Engineer: The target is a bacterial glutaredoxin family protein: MLMLTLTLFHTDGCHLCEQAWALVEQAGLAGRTRRCDILDDADWLEAYRVRIPVVRDEAGRELGWPFTLAELQAWLAARE

The starting minibinder is: GSREAEELERLLERLREAFEEAMRQLEEEIERTGDPAERERLEEYRRIFREMERRLEELERRLRNG

Here is the predicted structure of the unmutated complex.
Amino acid sequence: MLMLTLTLFHTDGCHLCEQAWALVEQAGLAGRTRRCDILDDADWLEAYRVRIPVVRDEAGRELGWPFTLAELQAWLAARE
Amino acid sequence: GSREAEELERLLERLREAFEEAMRQLEEEIERTGDPAERERLEEYRRIFREMERRLEELERRLRNG
């Protein structure tokens, strides 16, 4: 399955989240990753507040910070 | 105010409640951790939460003053 949509849970002002986004860009995933600010939704805030940045796929698998580029790529490859 | 303003007020109240609970849990975790590296990571989240609080306060102020 090649249809892939990822979600990066983040918030403005989060430099860890900026680092995670840079890794998403380096992996070539920016066009397939939407960014959801946890301040926009109370459920996201409750779920992710001390976990951001978190990458989540359509199946509900999550990769939490910290992670390296290699870890992101391996995590992605494992779903295929 | 208007129905739209009342709906926005309720949404902001729910967001404030979620934020306050998240902050309580974060502070509790910081107090509980014995690992210096984990404490430093949690304190970084505290700095992030202070900025989020400023954003939330601005939204609340705009609603009251608008």

Analyst: Every structure and binding outcome here is predicted rather than measured.

Engineer: What happens with Phe19 to Val, Leu26 to Asp and Arg55 to Tyr in the binder?

Analyst: The starting design has no reliable placement on the target, so the old residues have no contacts to describe. This variant is a poorer predicted binder. Its placement is also uncertain, leaving the decline unexplained.

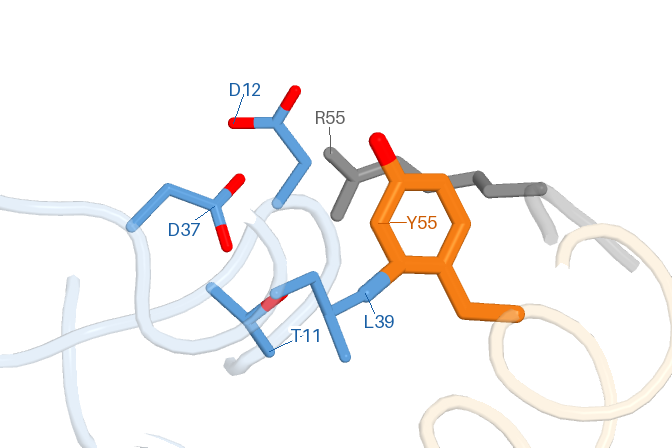
Binder Arg55 to Tyr near target Thr11, Asp12, Asp37 and Leu39, with the old side chain gray, the new one orange and target residues blue. Throughout, dashed lines are the polar contacts of just the one model drawn; the description keeps to bonds found in a majority of the models.

Engineer: What about Gln25 to Trp in the first helix, with Glu44 to Asp and Arg55 to Phe in the second?

Analyst: Relative to the start, the modelled interaction gets weaker. No dependable pose emerges to show which replacement is responsible.

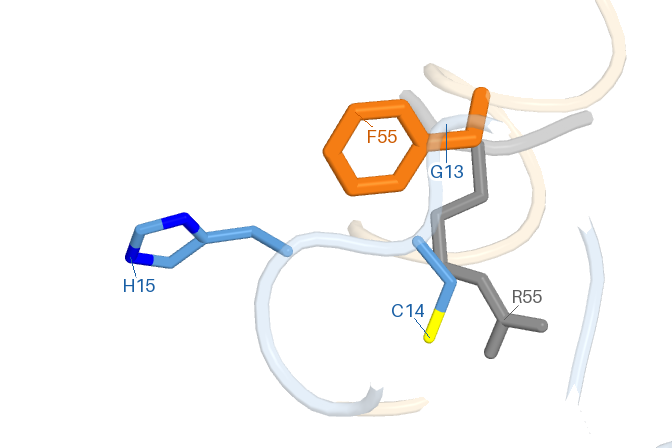
Binder Arg55 to Phe near target Gly13, Cys14 and His15, with the old binder overlaid on the new pose.

Engineer: And Leu26 to Glu alone?

Analyst: This first-helix replacement is predicted to diminish binding. The binder still has no settled position, though a charge in place of leucine might disturb its own packing.

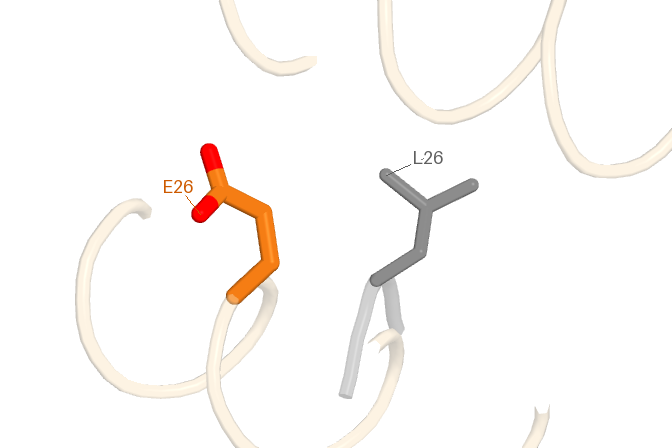
Binder Leu26 to Glu, with the old binder overlaid on the new pose and no target residue close enough to draw.

Engineer: How do Ala18 to Met, Ala22 to Ser and Arg55 to Tyr fare together?

Analyst: They make a poorer predicted binder, again without a trustworthy interface to interpret. The starting design remains the current lead.

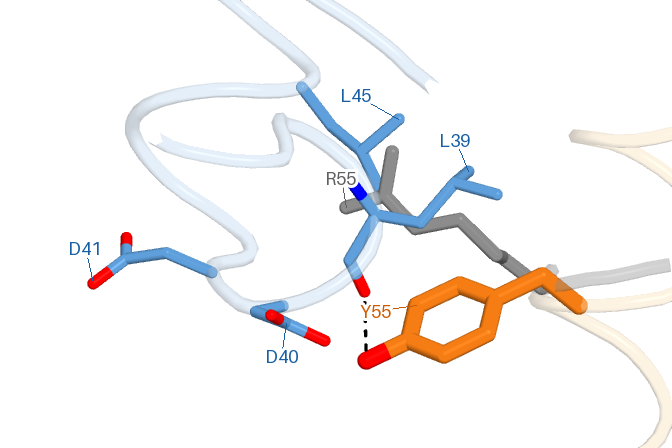
Binder Arg55 to Tyr near target Leu39, Asp40, Asp41 and Leu45, with the old binder overlaid on the new pose.

Engineer: What does Leu59 to Arg do in the second helix?

Analyst: Leu59 has no assignable partner. With arginine, the modelled interaction gets much stronger, and this variant becomes the current lead. The binder now adopts a definite pose, in which Arg59 forms a salt bridge with target Asp40, rests against target Leu39 and hydrogen bonds to its backbone. A long, positively charged side chain probably anchors the binder by serving both the acid and its hydrophobic neighbor.

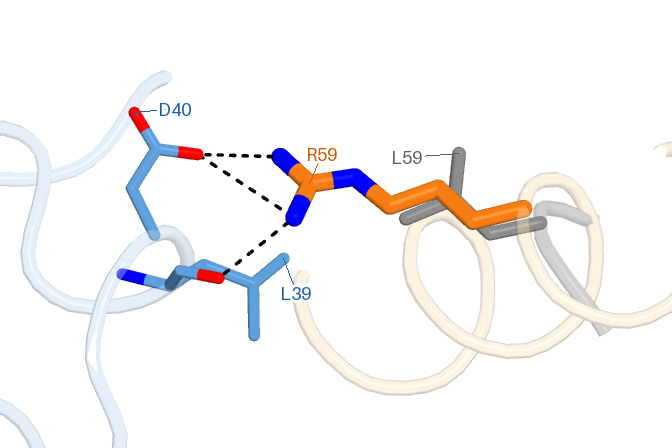
Binder Leu59 to Arg beside target Leu39 and Asp40.

Engineer: On that background, what about Arg47 to Glu?

Analyst: Arg47, in the second helix, has no lasting contact with the target. Predicted binding is essentially unchanged. Glutamate finds no partner either, which may explain why reversing the charge is tolerated, although binder Glu44 loses its packing against target Leu16. The current lead keeps Arg47.

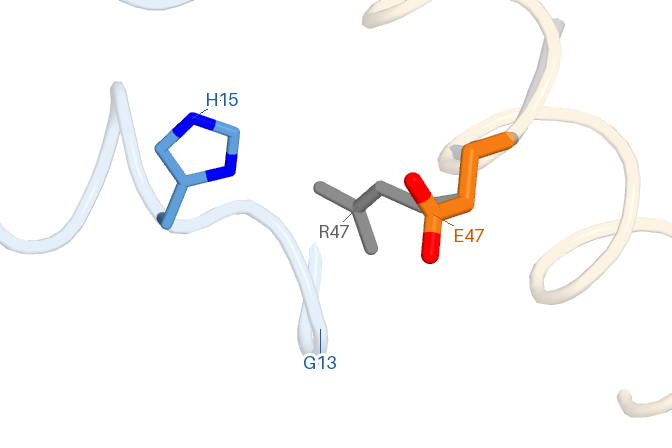
Binder Arg47 to Glu, shown with target Gly13 and His15.

Engineer: How about Glu21 to Arg with Phe49 to His?

Analyst: Glu21, in the first helix, has no regular partner, while Phe49, in the second, lies against target Arg49 and Val50. The variant is a better predicted binder, and both replacements carry forward. Arg21 forms a salt bridge with target Glu46, and His49 touches only target Arg49. That arginine also gains a salt bridge with binder Glu29 and a hydrogen bond to the backbone of binder Ala22, while binder Ala18 leaves target Leu45. Improved charge matching may help, but neither replacement can take sole credit.

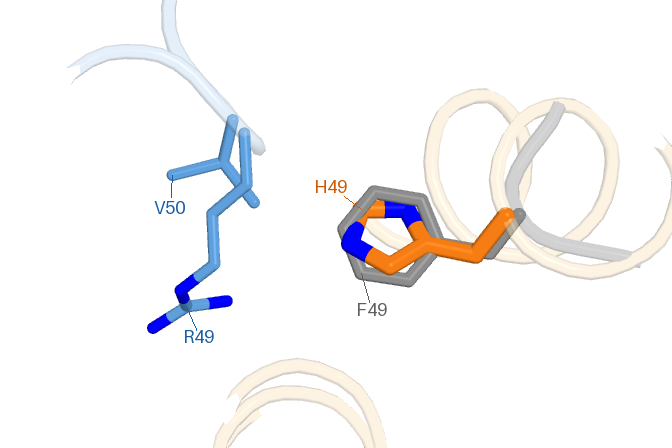
Binder Phe49 to His beside target Arg49 and Val50.

Engineer: What follows from Leu15 to Pro, Ala22 to Asp and Arg55 to Lys?

Analyst: Leu15 touches target Leu39, Asp41 and Ala42, and Ala22 meets target Arg49. Arg55 forms salt bridges with target Asp12 and Asp37, hydrogen bonds to target Thr11 and leans on target Leu39. The combination is predicted to diminish binding sharply. The pose shifts, with Pro15 meeting target Leu45 and Asp22 pairing with target Arg49, while Lys55 makes no salt bridges. Proline may distort the first helix, but its effect cannot be separated from the others.

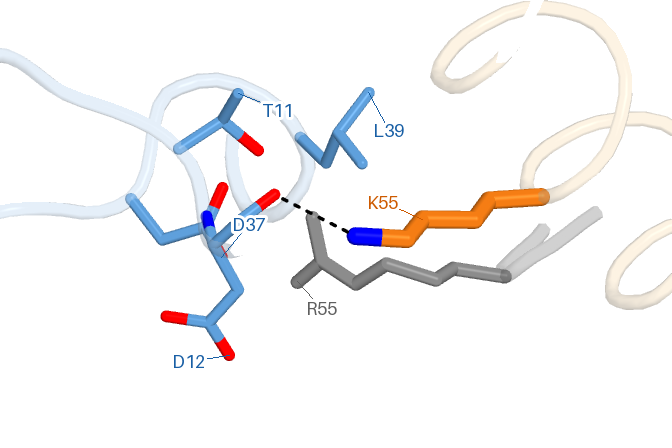
Binder Arg55 to Lys near target Thr11, Asp12, Asp37 and Leu39.

Engineer: And Arg59 to Asn?

Analyst: Arg59 holds target Leu39 and Asp40. With asparagine, the modelled interaction gets much weaker. Asn59 maintains no contact with the target, presumably because it is too short to reach and has no charge to offer the aspartate.

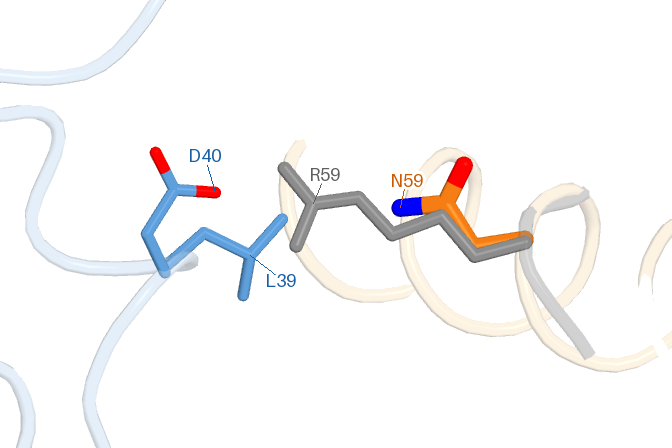
Binder Arg59 to Asn, shown with target Leu39 and Asp40.

Engineer: What does Arg55 to Lys do by itself?

Analyst: Arg55 engages target Thr11, Asp12, Asp37 and Leu39. The lysine variant is a poorer predicted binder. It keeps the contacts with target Thr11 and Leu39 and hydrogen bonds to the backbone of target Asp12, but the salt bridges disappear. Positive charge alone seems insufficient: arginine's broad guanidinium group can probably span the aspartates in a way lysine's amine cannot.

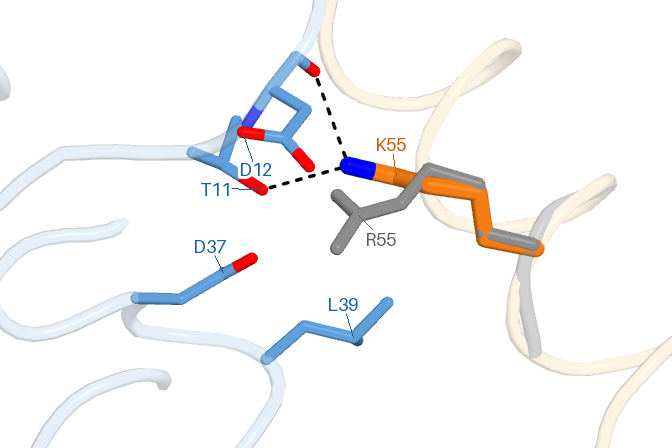
Binder Arg55 to Lys among target Thr11, Asp12, Asp37 and Leu39.

Engineer: What about Glu29 to Gln, Tyr45 to Trp and Leu56 to Trp?

Analyst: Glu29 pairs with target Arg49, and Leu56 grazes target Leu39. Tyr45 lies against target Val50 and Ile52, hydrogen bonding to the latter's backbone. This is a far poorer predicted binder, with no reliable placement. Losing the tyrosine hydroxyl or fitting in bulky tryptophans could be responsible, but the cause is not isolated.

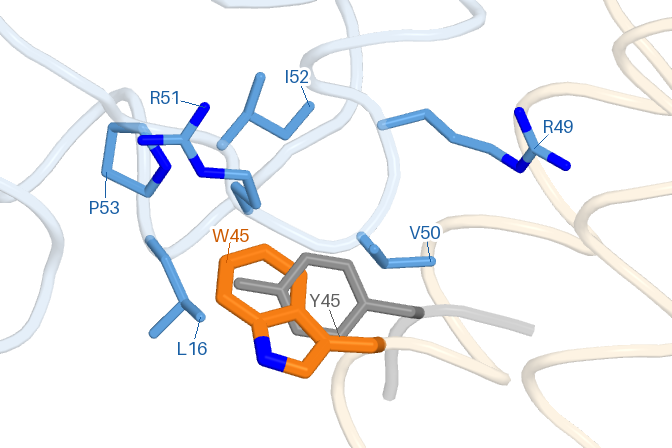
Binder Tyr45 to Trp, shown with target Leu16, Arg49, Val50, Arg51, Ile52 and Pro53.

Engineer: How do Leu26 to Phe and Met52 to Phe fare?

Analyst: Leu26 only brushes target Arg49 and Val50, whereas Met52 nestles among target Thr11, Ile38, Leu39 and Leu45. The pair is predicted to diminish binding greatly. Phe26 meets target Val50, and Phe52 keeps methionine's partners and adds target Arg49. However, the pose moves, and binder Leu15 loses target Leu39, Asp41 and Ala42. The rigid rings may gain local contact at the expense of the overall fit.

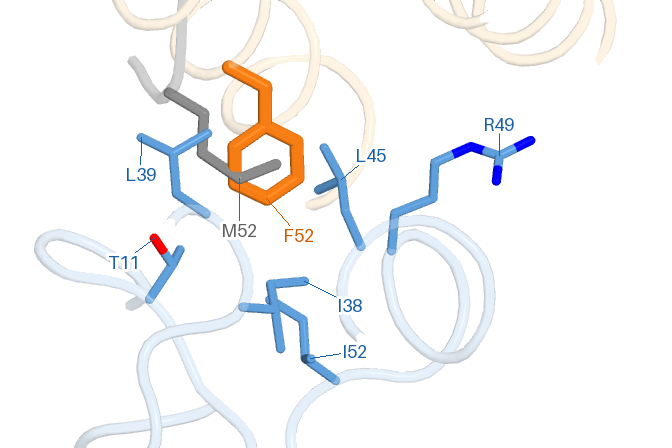
Binder Met52 to Phe among target Thr11, Ile38, Leu39, Leu45, Arg49 and Ile52.

Engineer: And Glu44 to Asp alone?

Analyst: Glu44 has only glancing contact with target His15 and Leu16. The modelled interaction stays about the same. The shorter aspartate has no persistent partner, suggesting that this contact contributes little. The current lead retains Glu44.

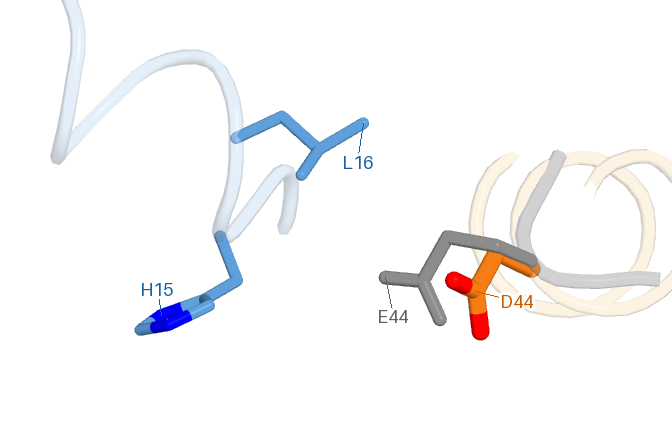
Binder Glu44 to Asp near target His15 and Leu16.

Engineer: What happens with Ala22 to Ile?

Analyst: Ala22 sits against target Arg49, which hydrogen bonds to its backbone. Isoleucine makes a much poorer predicted binder. It touches target Leu45 and Arg49, but that hydrogen bond is gone, and binder Ala18 moves from target Ala42 to Glu46. A bulky, branched side chain probably crowds this close approach to the target.

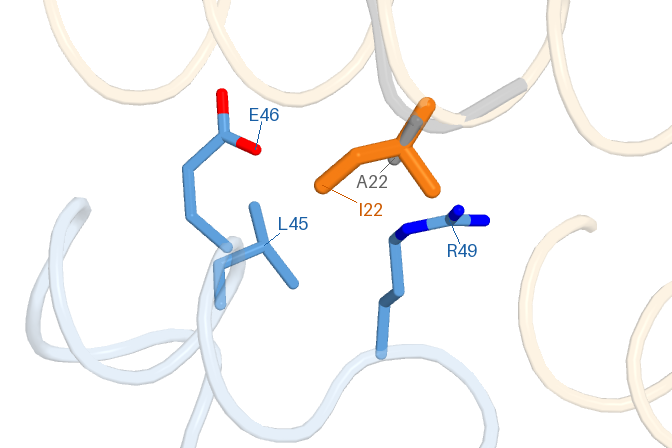
Binder Ala22 to Ile near target Leu45, Glu46 and Arg49.

Engineer: What about Ala18 to Ile, Ala22 to Ser and Glu57 to Asp?

Analyst: Ala18 touches target Ala42, Ala22 meets target Arg49, and Glu57 has no regular partner. Together the replacements are predicted to boost binding, and all three enter the current lead. Ile18 spreads across target Ala42, Leu45 and Glu46, Ser22 touches and hydrogen bonds to target Arg49, and Asp57 stays unengaged. Binder Leu15 gains target Leu45 as binder Phe19 loosens from it, and binder Glu29 loses its salt bridge. Fuller packing at 18 beside a small polar residue at 22 is a plausible explanation, though their contributions are not separated.

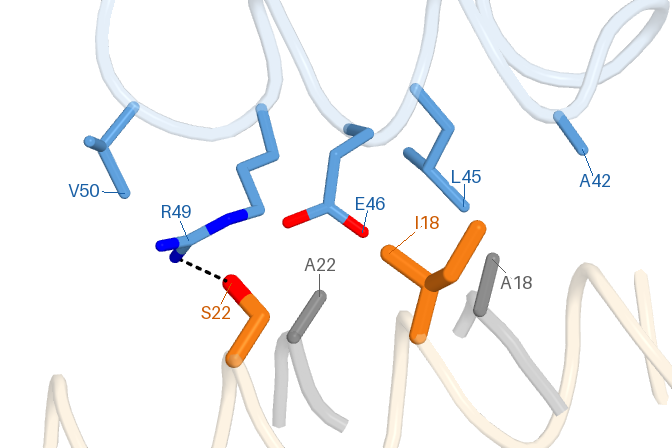
Binder Ala18 to Ile and Ala22 to Ser near target Ala42, Leu45, Glu46, Arg49 and Val50.

Engineer: How about Phe19 to Met with Gln25 to Asn?

Analyst: Phe19 skims target Leu45, and Gln25 hydrogen bonds to target Arg49. Predicted binding holds about level, so the current lead stands. Met19 settles against target Leu45, while the shorter Asn25 loses the hydrogen bond. A gain may offset a loss, or neither may matter much.

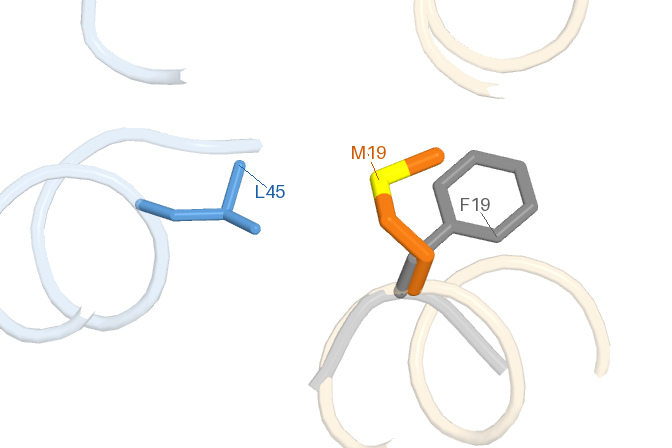
Binder Phe19 to Met beside target Leu45.

Engineer: And Leu15 to Phe with Ile48 to Val?

Analyst: Leu15 covers target Leu39, Ala42 and Leu45, and Ile48, in the second helix, touches target Cys14. The modelled interaction gets weaker. Both positions keep their partners, and Phe15 adds target Asp41, but binder Ile18 loses target Ala42 and binder Arg21 comes near the similarly charged target Arg49. The larger ring may unsettle the first helix, although valine could contribute too.

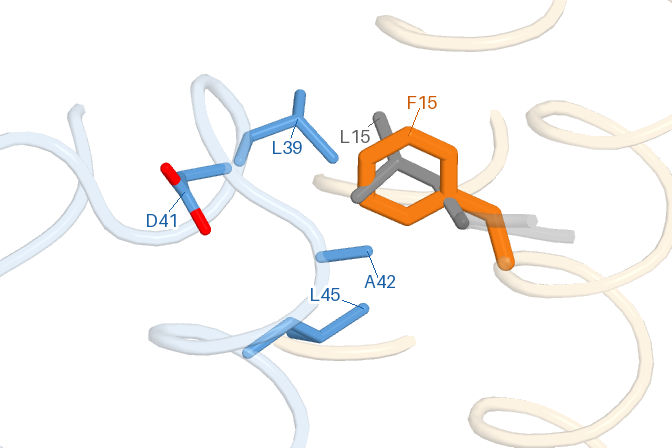
Binder Leu15 to Phe near target Leu39, Asp41, Ala42 and Leu45.

Engineer: What do Arg14 to Gln and Arg21 to Lys do?

Analyst: Arg14 rests on target Ala42, and Arg21 pairs with target Glu46. The variant is a comparable predicted binder and is not carried forward. Gln14 preserves the packing, while Lys21 loses the salt bridge, which suggests that this bridge is dispensable here.

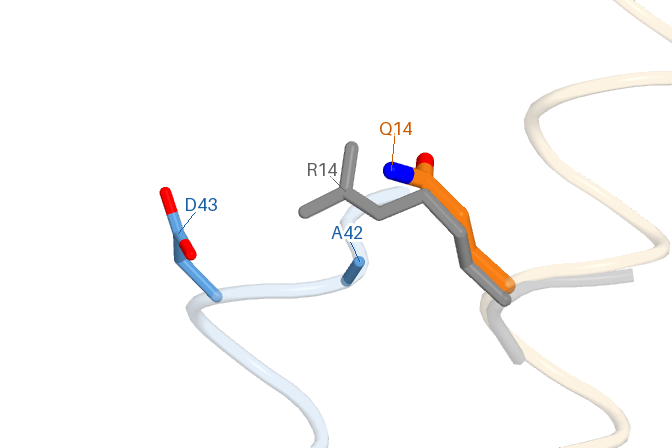
Binder Arg14 to Gln near target Ala42 and Asp43.

Engineer: What about Leu11 to Arg, Leu15 to Trp and Ile48 to Arg?

Analyst: Leu11 lightly touches target Asp40, Asp41 and Ala42, Leu15 covers target Leu39, Ala42 and Leu45, and Ile48 meets target Cys14. The combination is predicted to diminish binding severely. No dependable pose remains, so contacts cannot explain it, but added bulk and charge may disrupt the hydrophobic packing.

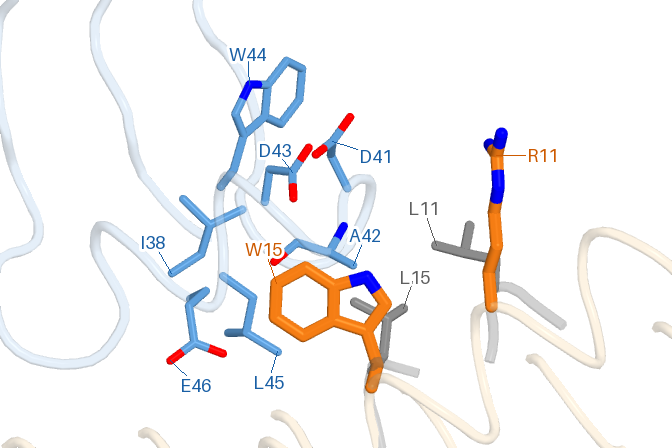
Binder Leu15 to Trp and Leu11 to Arg, overlaid on the earlier pose near target Ile38 and Asp41 through Glu46.

Engineer: Which design comes out best overall?

Analyst: The current lead, carrying Ala18 to Ile, Glu21 to Arg, Ala22 to Ser, Phe49 to His, Glu57 to Asp and Leu59 to Arg. It is a far better predicted binder than the start, with a confidently modelled interface.

Its sequence is: GSREAEELERLLERLREIFERSMRQLEEEIERTGDPAERERLEEYRRIHREMERRLDERERRLRNG

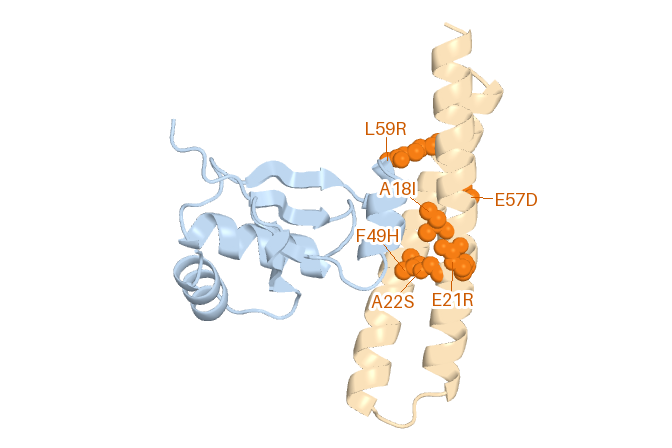
The final complex, with the target pale blue, the binder pale orange and side chains that differ from the start as orange spheres.

Engineer: So what does this target want from a binder?

Analyst: The predictions most clearly favor arginine at binder positions 59 and 55, the former facing target Leu39 and Asp40, the latter target Asp12 and Asp37. Even lysine falls short at 55.

The favored design covers the target's hydrophobic patch of Ile38, Leu39, Ala42 and Leu45 with nonaromatic side chains: binder Leu15, Ile18 and Met52. Binder Ile48 meets target Cys14, and binder Tyr45 offers packing and a hydrogen bond at target Ile52. These positions change only in combinations, so their individual preferences are less certain.

Beside target Arg49, the predictions favor a small residue at binder position 22, such as alanine or serine, while positions 14, 19, 21, 25, 44 and 47 allow some variation. They argue against bulk at 22 and against giving up the arginine at 55 or 59. More tentatively, they disfavor proline at 15, aromatic rings at 15 or 52, tryptophan at 45 and arginine at 48.